The target was a TIGR02450 family Trp-rich protein from Cyanophyceae.

Target sequence: MARKQKFPHLVGSKWTACQKIDGWRHFQVVNRKNKGNWVFAEIVAACDPEVRLWINAKLLKDQEIWAAGWQSLQEQELSRV

Starting minibinder: GEEEEEEEERRMLASMYRFRMQALKKAKRLREALAQAESEEEKRYIRALLKLYERIARDQQRQMQEFMKEEEEEEEEED

Backbone model:
């Protein structure tokens, strides 16, 4: 039996990228789209609404790339280095 | 309508492609920097970043394939 990915509370969630994306690290999910068995999330930079991208929501669970919440650069570096 | 949905999905795919290309470009620059690194500490740092960007690029390629595969199947549900 195929199981679809489920992401309660995805829209509105906040994420910090471990490496800048188009110059920004702080993103928020503003939209989602279910396609087949996958959920895709649209994330937008907190300070620049024109910086946005679509990503399979499962990739936000990769803690080597994303941290939950908007972390400061110093907090993120201390937790990684 | 359907035409707007198709255009939105093309924009979604283009967004994924652009970000994959950015990750590959960073990986290429890191490989060049690794070849010129002088200390083991510097090499270790560059290798860690290189692994990260290569992982990002592979994940982005996979998500693009998942996106295209599922849309193609849904559009041709009954051939």

All structures and binding effects were predicted by computation rather than measured.

## Step 1: E66Q and F67L

In the binder's second helix, E66 touched target W38, hydrogen-bonded to N56 and salt-bridged to K58. Binder F67 lay against target K35 and F40, with a backbone hydrogen bond to K35. What E66Q and F67L produced was far weaker predicted binding. The variant could not be placed reliably, leaving the cause open, and the starting design remained the baseline.

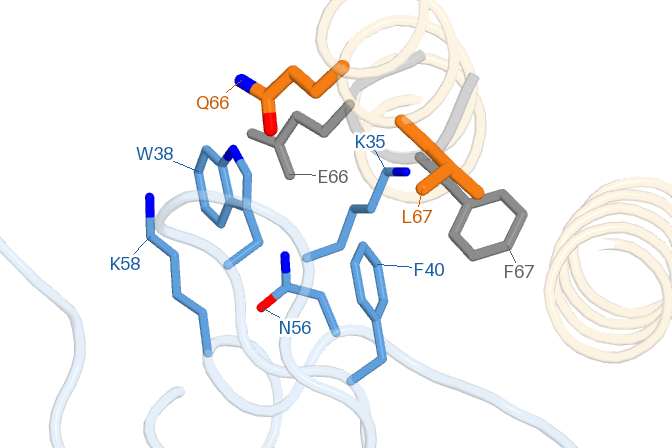
E66Q and F67L beside target K35, W38, F40, N56 and K58, with old side chains gray, new ones orange and target residues blue. The close-ups each come from a single predicted structure, whose polar contacts are dashed; some don't hold up in repeat predictions, and the text doesn't count them.

## Step 2: S15V and Q22H

In the first helix, S15 hydrogen-bonded to the backbone of target W54, and Q22 to target D22. With S15V and Q22H in place, modelled binding was weaker than the baseline's. No dependable complex emerged, but losing serine's hydroxyl may have contributed.

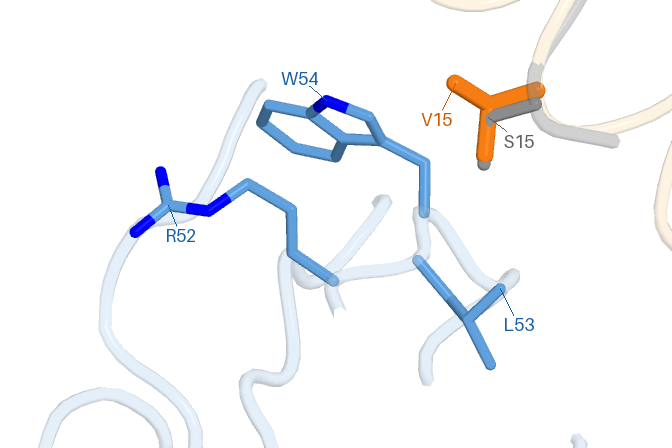
S15V beside target R52, L53 and W54.

## Step 3: S15I and I56M

S15 bonded to the target W54 backbone, while I56, in the second helix, touched target I65. Together, S15I and I56M were predicted to weaken binding greatly. The new contacts were uncertain; isoleucine, like valine, could not have supplied serine's side-chain hydrogen bond.

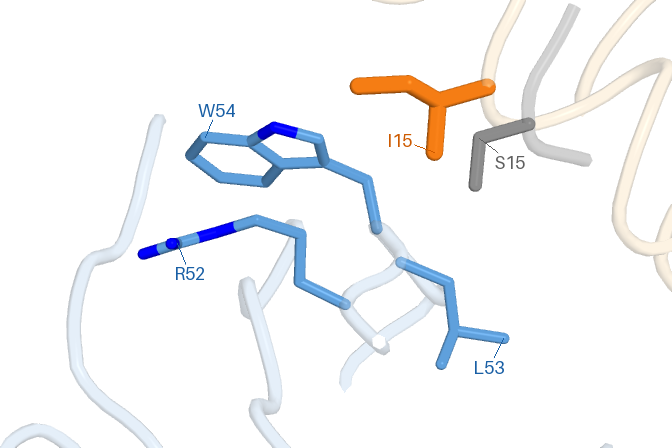
S15I beside target R52, L53 and W54.

## Step 4: M12D and E66V

First-helix M12 nestled against target K33, F40 and W54, and E66 engaged target W38, N56 and K58. These replacements produced far weaker computed binding, with no trustworthy placement. Putting a charge against aromatic rings and removing a salt bridge were both plausible costs.

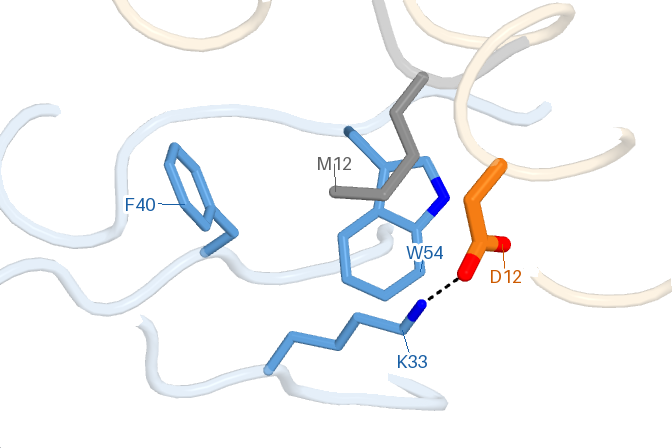
M12D beside target K33, F40 and W54.

## Step 5: M12L and F19N

M12 touched target K33, F40 and W54, and F19, further along the helix, covered target I21 and L53. With M12L and F19N in place, predicted binding fell far below the baseline. The geometry was unresolved, though a short, polar asparagine probably covered that hydrophobic patch poorly.

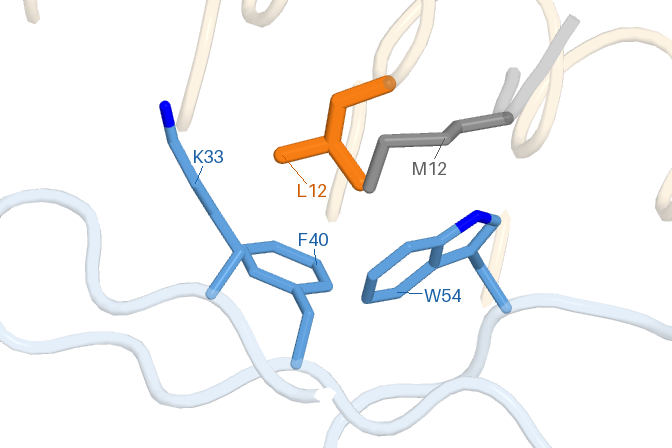
M12L beside target K33, F40 and W54.

## Step 6: Q22H and R55H

Q22 hydrogen-bonded to target D22, and second-helix R55 formed salt bridges with target D62 and E64. The two histidine replacements were predicted to weaken binding sharply. No reliable contacts could be read, but histidine, shorter and mostly neutral, was unlikely to sustain arginine's bridges.

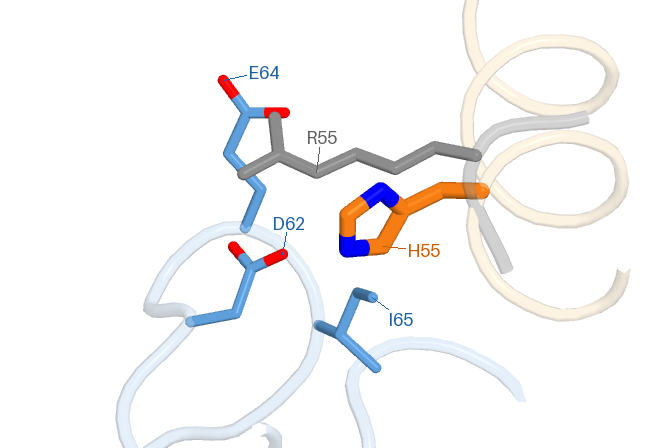
R55H laid onto the earlier design's pose, beside target D62, E64 and I65.

## Step 7: F19L and E70N

F19 covered target I21 and L53, while E70, late in the second helix, rested on target K35 and G36. What F19L and E70N produced was weaker modelled binding. The arrangement was uncertain; either smaller side chain may have fallen short of its partners.

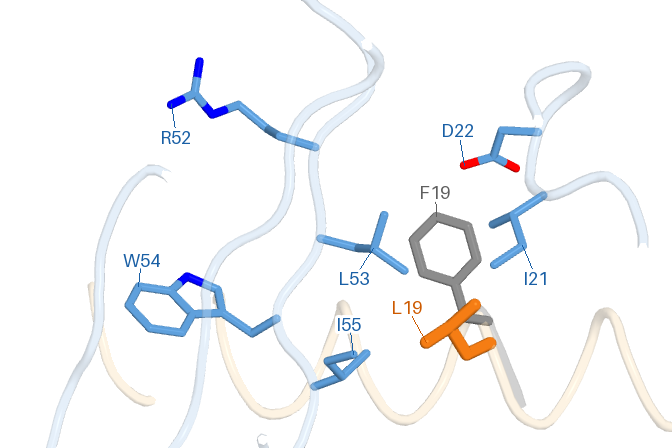
F19L beside target I21, D22 and R52 through I55.

## Step 8: L52Y and F67Y

Second-helix L52 touched target Q19, and F67 met target K35 and F40. With tyrosine at both positions, predicted binding was far weaker than the baseline's. Added bulk or buried hydroxyls might have been responsible, but no credible complex was available to check.

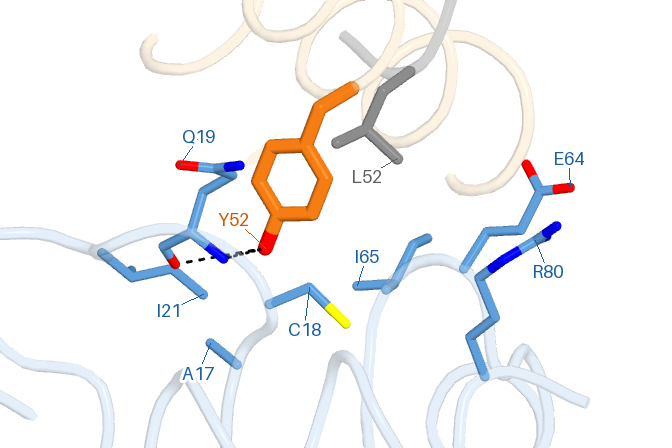
L52Y beside target residues including Q19, I21, E64 and I65.

## Step 9: A48R and Q63G

In the second helix, A48 had no persistent target contact, while Q63 touched target I55 and hydrogen-bonded to the N56 backbone. A48R with Q63G was predicted to strengthen binding, and both entered the baseline.

The binder shifted. G63 only grazed target W38, F40 and N56, but binder D59 gained a backbone hydrogen bond to target N56, and binder Q60 bonded to the target backbone at W54 and N56. R48 sat near target R80, a like charge. Removing the side chain at 63 plausibly let the helix settle against the target strand, although neither replacement was tested alone.

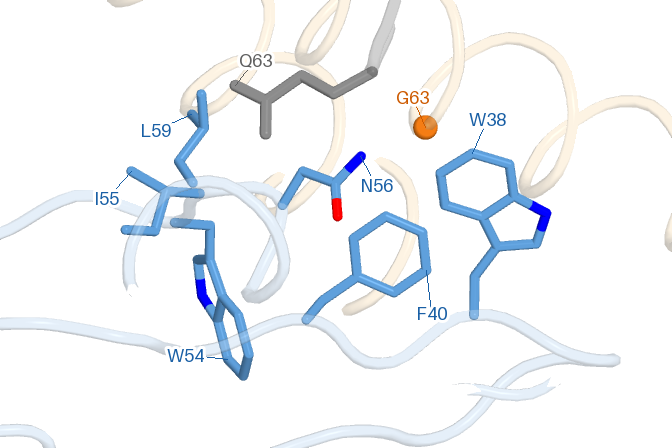
Q63G beside target W38, F40, W54, I55, N56 and L59.

## Step 10: D59G

Binder D59 touched target L59 and bonded through its backbone to target N56. This single replacement produced far tighter predicted binding and was carried forward. G59 kept the backbone bond, and binder R55 gained contact with target E64. The aspartate had been near target D62 in the starting complex, so glycine may have relieved repulsion as well as crowding.

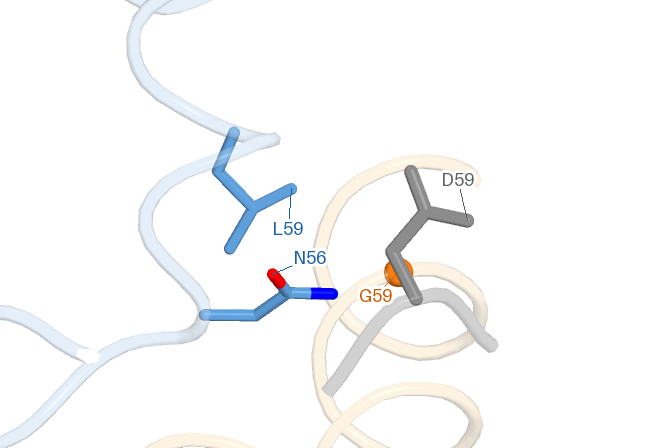
D59G beside target N56 and L59.

## Step 11: F19R and R55K

F19 now touched target I21, L53 and I55, while R55 salt-bridged to target D62 and leaned on E64. With F19R and R55K in place, modelled binding was stronger than the baseline's, and both were kept.

R19 still met target I21 and L53, presumably through its hydrocarbon stem, and K55 bridged to both target D62 and E64. Nearby, binder E9, M12 and M16 gained contact with target K33, F40 and N56, respectively, while target K35 lost its polar bonds to binder E9 and F67. Better charge pairing may have helped, but the credit could not be divided.

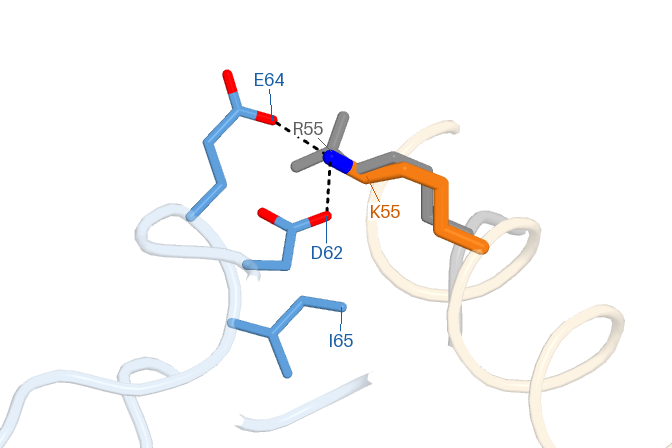
R55K beside target D62, E64 and I65.

## Step 12: E74K

Near the second helix's end, E74 formed a salt bridge with target K35. E74K was predicted to leave binding essentially unchanged and was not kept. Lysine now faced a like charge, suggesting that this peripheral pairing contributed little.

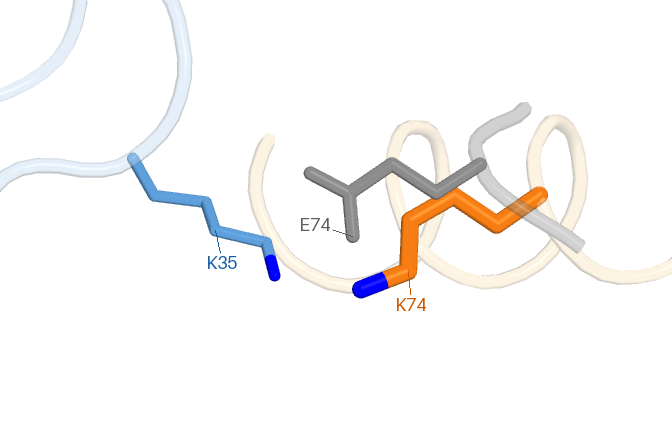
E74K beside target K35.

## Step 13: A14R and K51R

Neither first-helix A14 nor second-helix K51 consistently touched the target. Replacing both with arginine produced roughly unaltered computed binding, so the baseline stood. R14 found no lasting partner and R51 merely brushed target E64, as might be expected outside the interface core.

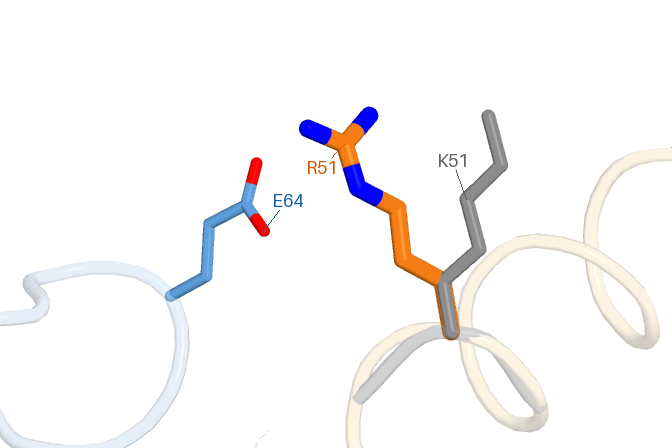
K51R beside target E64.

## Step 14: E3A

E3, at the start of the first helix, had no regular target partner. With E3A in place, predicted binding about matched the baseline, which was retained. Alanine also made no lasting contact, probably being too distant to matter.

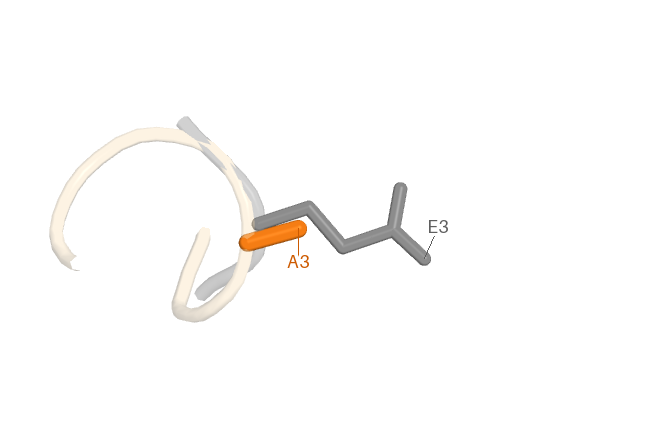
E3A, with no target residue close enough to draw.

## Step 15: K51R and F67L

K51 lacked a stable partner, whereas F67 lay against target K33, K35 and F40. K51R with F67L was predicted to leave binding about the same and was not adopted. L67 still touched target K35 and F40 and made a backbone hydrogen bond to K35, so leucine apparently sufficed. The loss in step 1 may therefore have reflected E66Q or a less tolerant starting design.

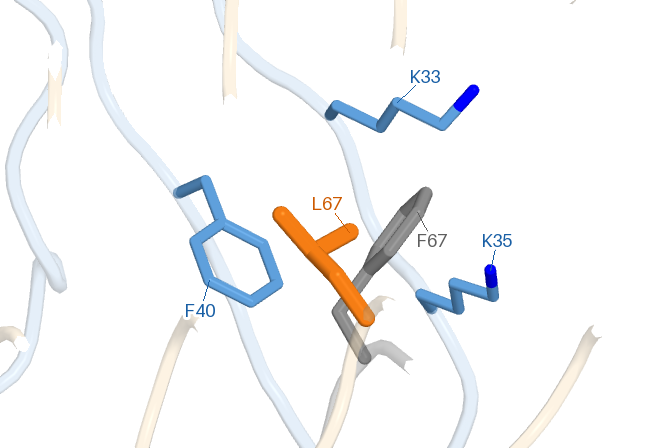
F67L beside target K33, K35 and F40.

## Step 16: E2Q and F67L

E2, near the binder's amino terminus, made no sustained contact, and F67 touched target K33, K35 and F40. These replacements produced about the same modelled binding, and neither was kept. L67 contacted target F40 and bonded through its backbone to K35, which also gained a salt bridge with binder E9. The aromatic ring again seemed dispensable.

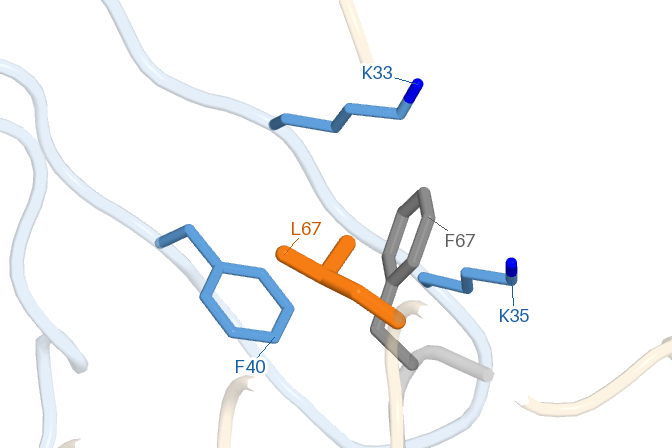
F67L beside target K33, K35 and F40.

## Step 17: E9P

First-helix E9 lay against target K33 and formed a salt bridge with it. With E9P in place, predicted binding was weaker than the baseline's. Proline held no target contact, and binder F67 also lost target K33. The missing bridge, proline's tendency to disrupt helices, or both could explain the decline.

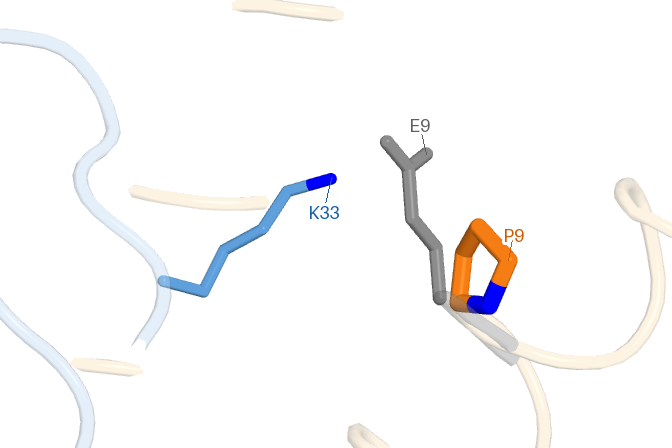
E9P beside target K33.

## Step 18: Q22K and L49A

Q22 hydrogen-bonded to target D22, and second-helix L49 rested on target Q19. Q22K with L49A was predicted to weaken binding greatly and was discarded. Binder K22 and R19 both formed salt bridges with target D22, as did binder K51 with target E64. However, A49 no longer reached target Q19, and R19 left target I21. The new bridges apparently did not compensate for lost packing, though neither replacement was isolated.

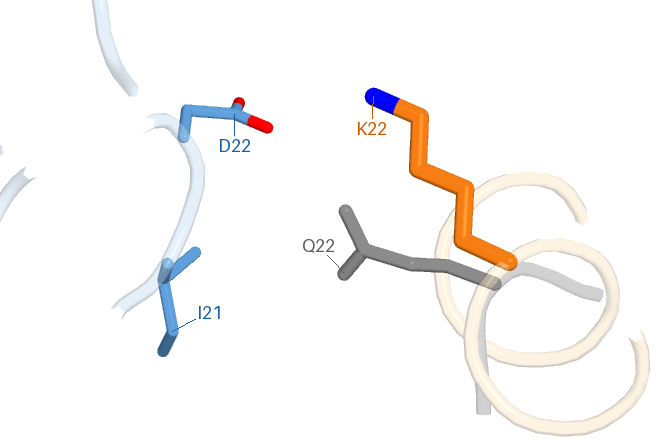
Q22K beside target I21 and D22.

## The resulting design

The best design carried A48R, Q63G, D59G, F19R and R55K. Its interface was confidently modelled, and its predicted binding was far stronger than the starting design's.

Final sequence: GEEEEEEEERRMLASMYRRRMQALKKAKRLREALAQAESEEEKRYIRRLLKLYEKIARGQQRGMQEFMKEEEEEEEEED

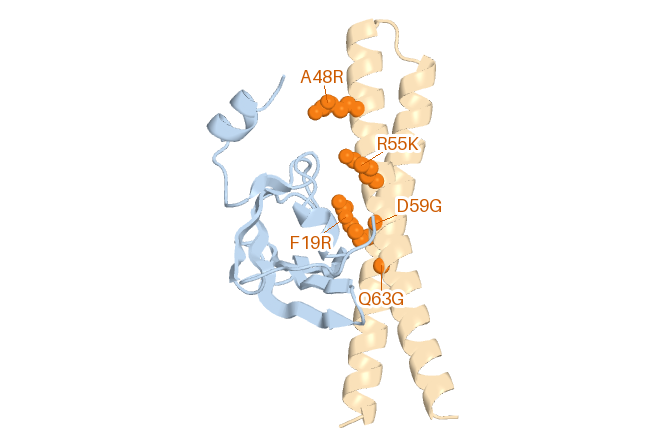
The final complex, with the target pale blue, the binder pale orange and side chains differing from the start as orange spheres.

## What the predictions favored

The predictions favored glycine at binder 59, the clearest single gain, and at 63, which arrived together with R48. This seemed to let the second helix approach the target strand, where binder Q60 bonded to the backbone of target W54 and N56.

Around that center, they favored hydrophobic M12 and M16 against target F40 and W54, phenylalanine or leucine at 67 against target F40, and L49, L52 and I56 over target Q19 and I65. Position 19 suited a large side chain reaching target I21 and L53, and 55 a positive one facing target D62 and E64. The retained polar pairings included binder E9, S15 and Q22 with target K33, W54 and D22, respectively. Binder positions 2, 3, 14, 51 and 74 tolerated the replacements tried.

The predictions argued against proline at 9. More tentatively, because the replacements came in pairs, they argued against aspartate at 12, branched hydrophobic residues at 15, histidine at 22 or 55, tyrosine at 52 or 67, replacing E66, and shortening the side chains at 19 or 49.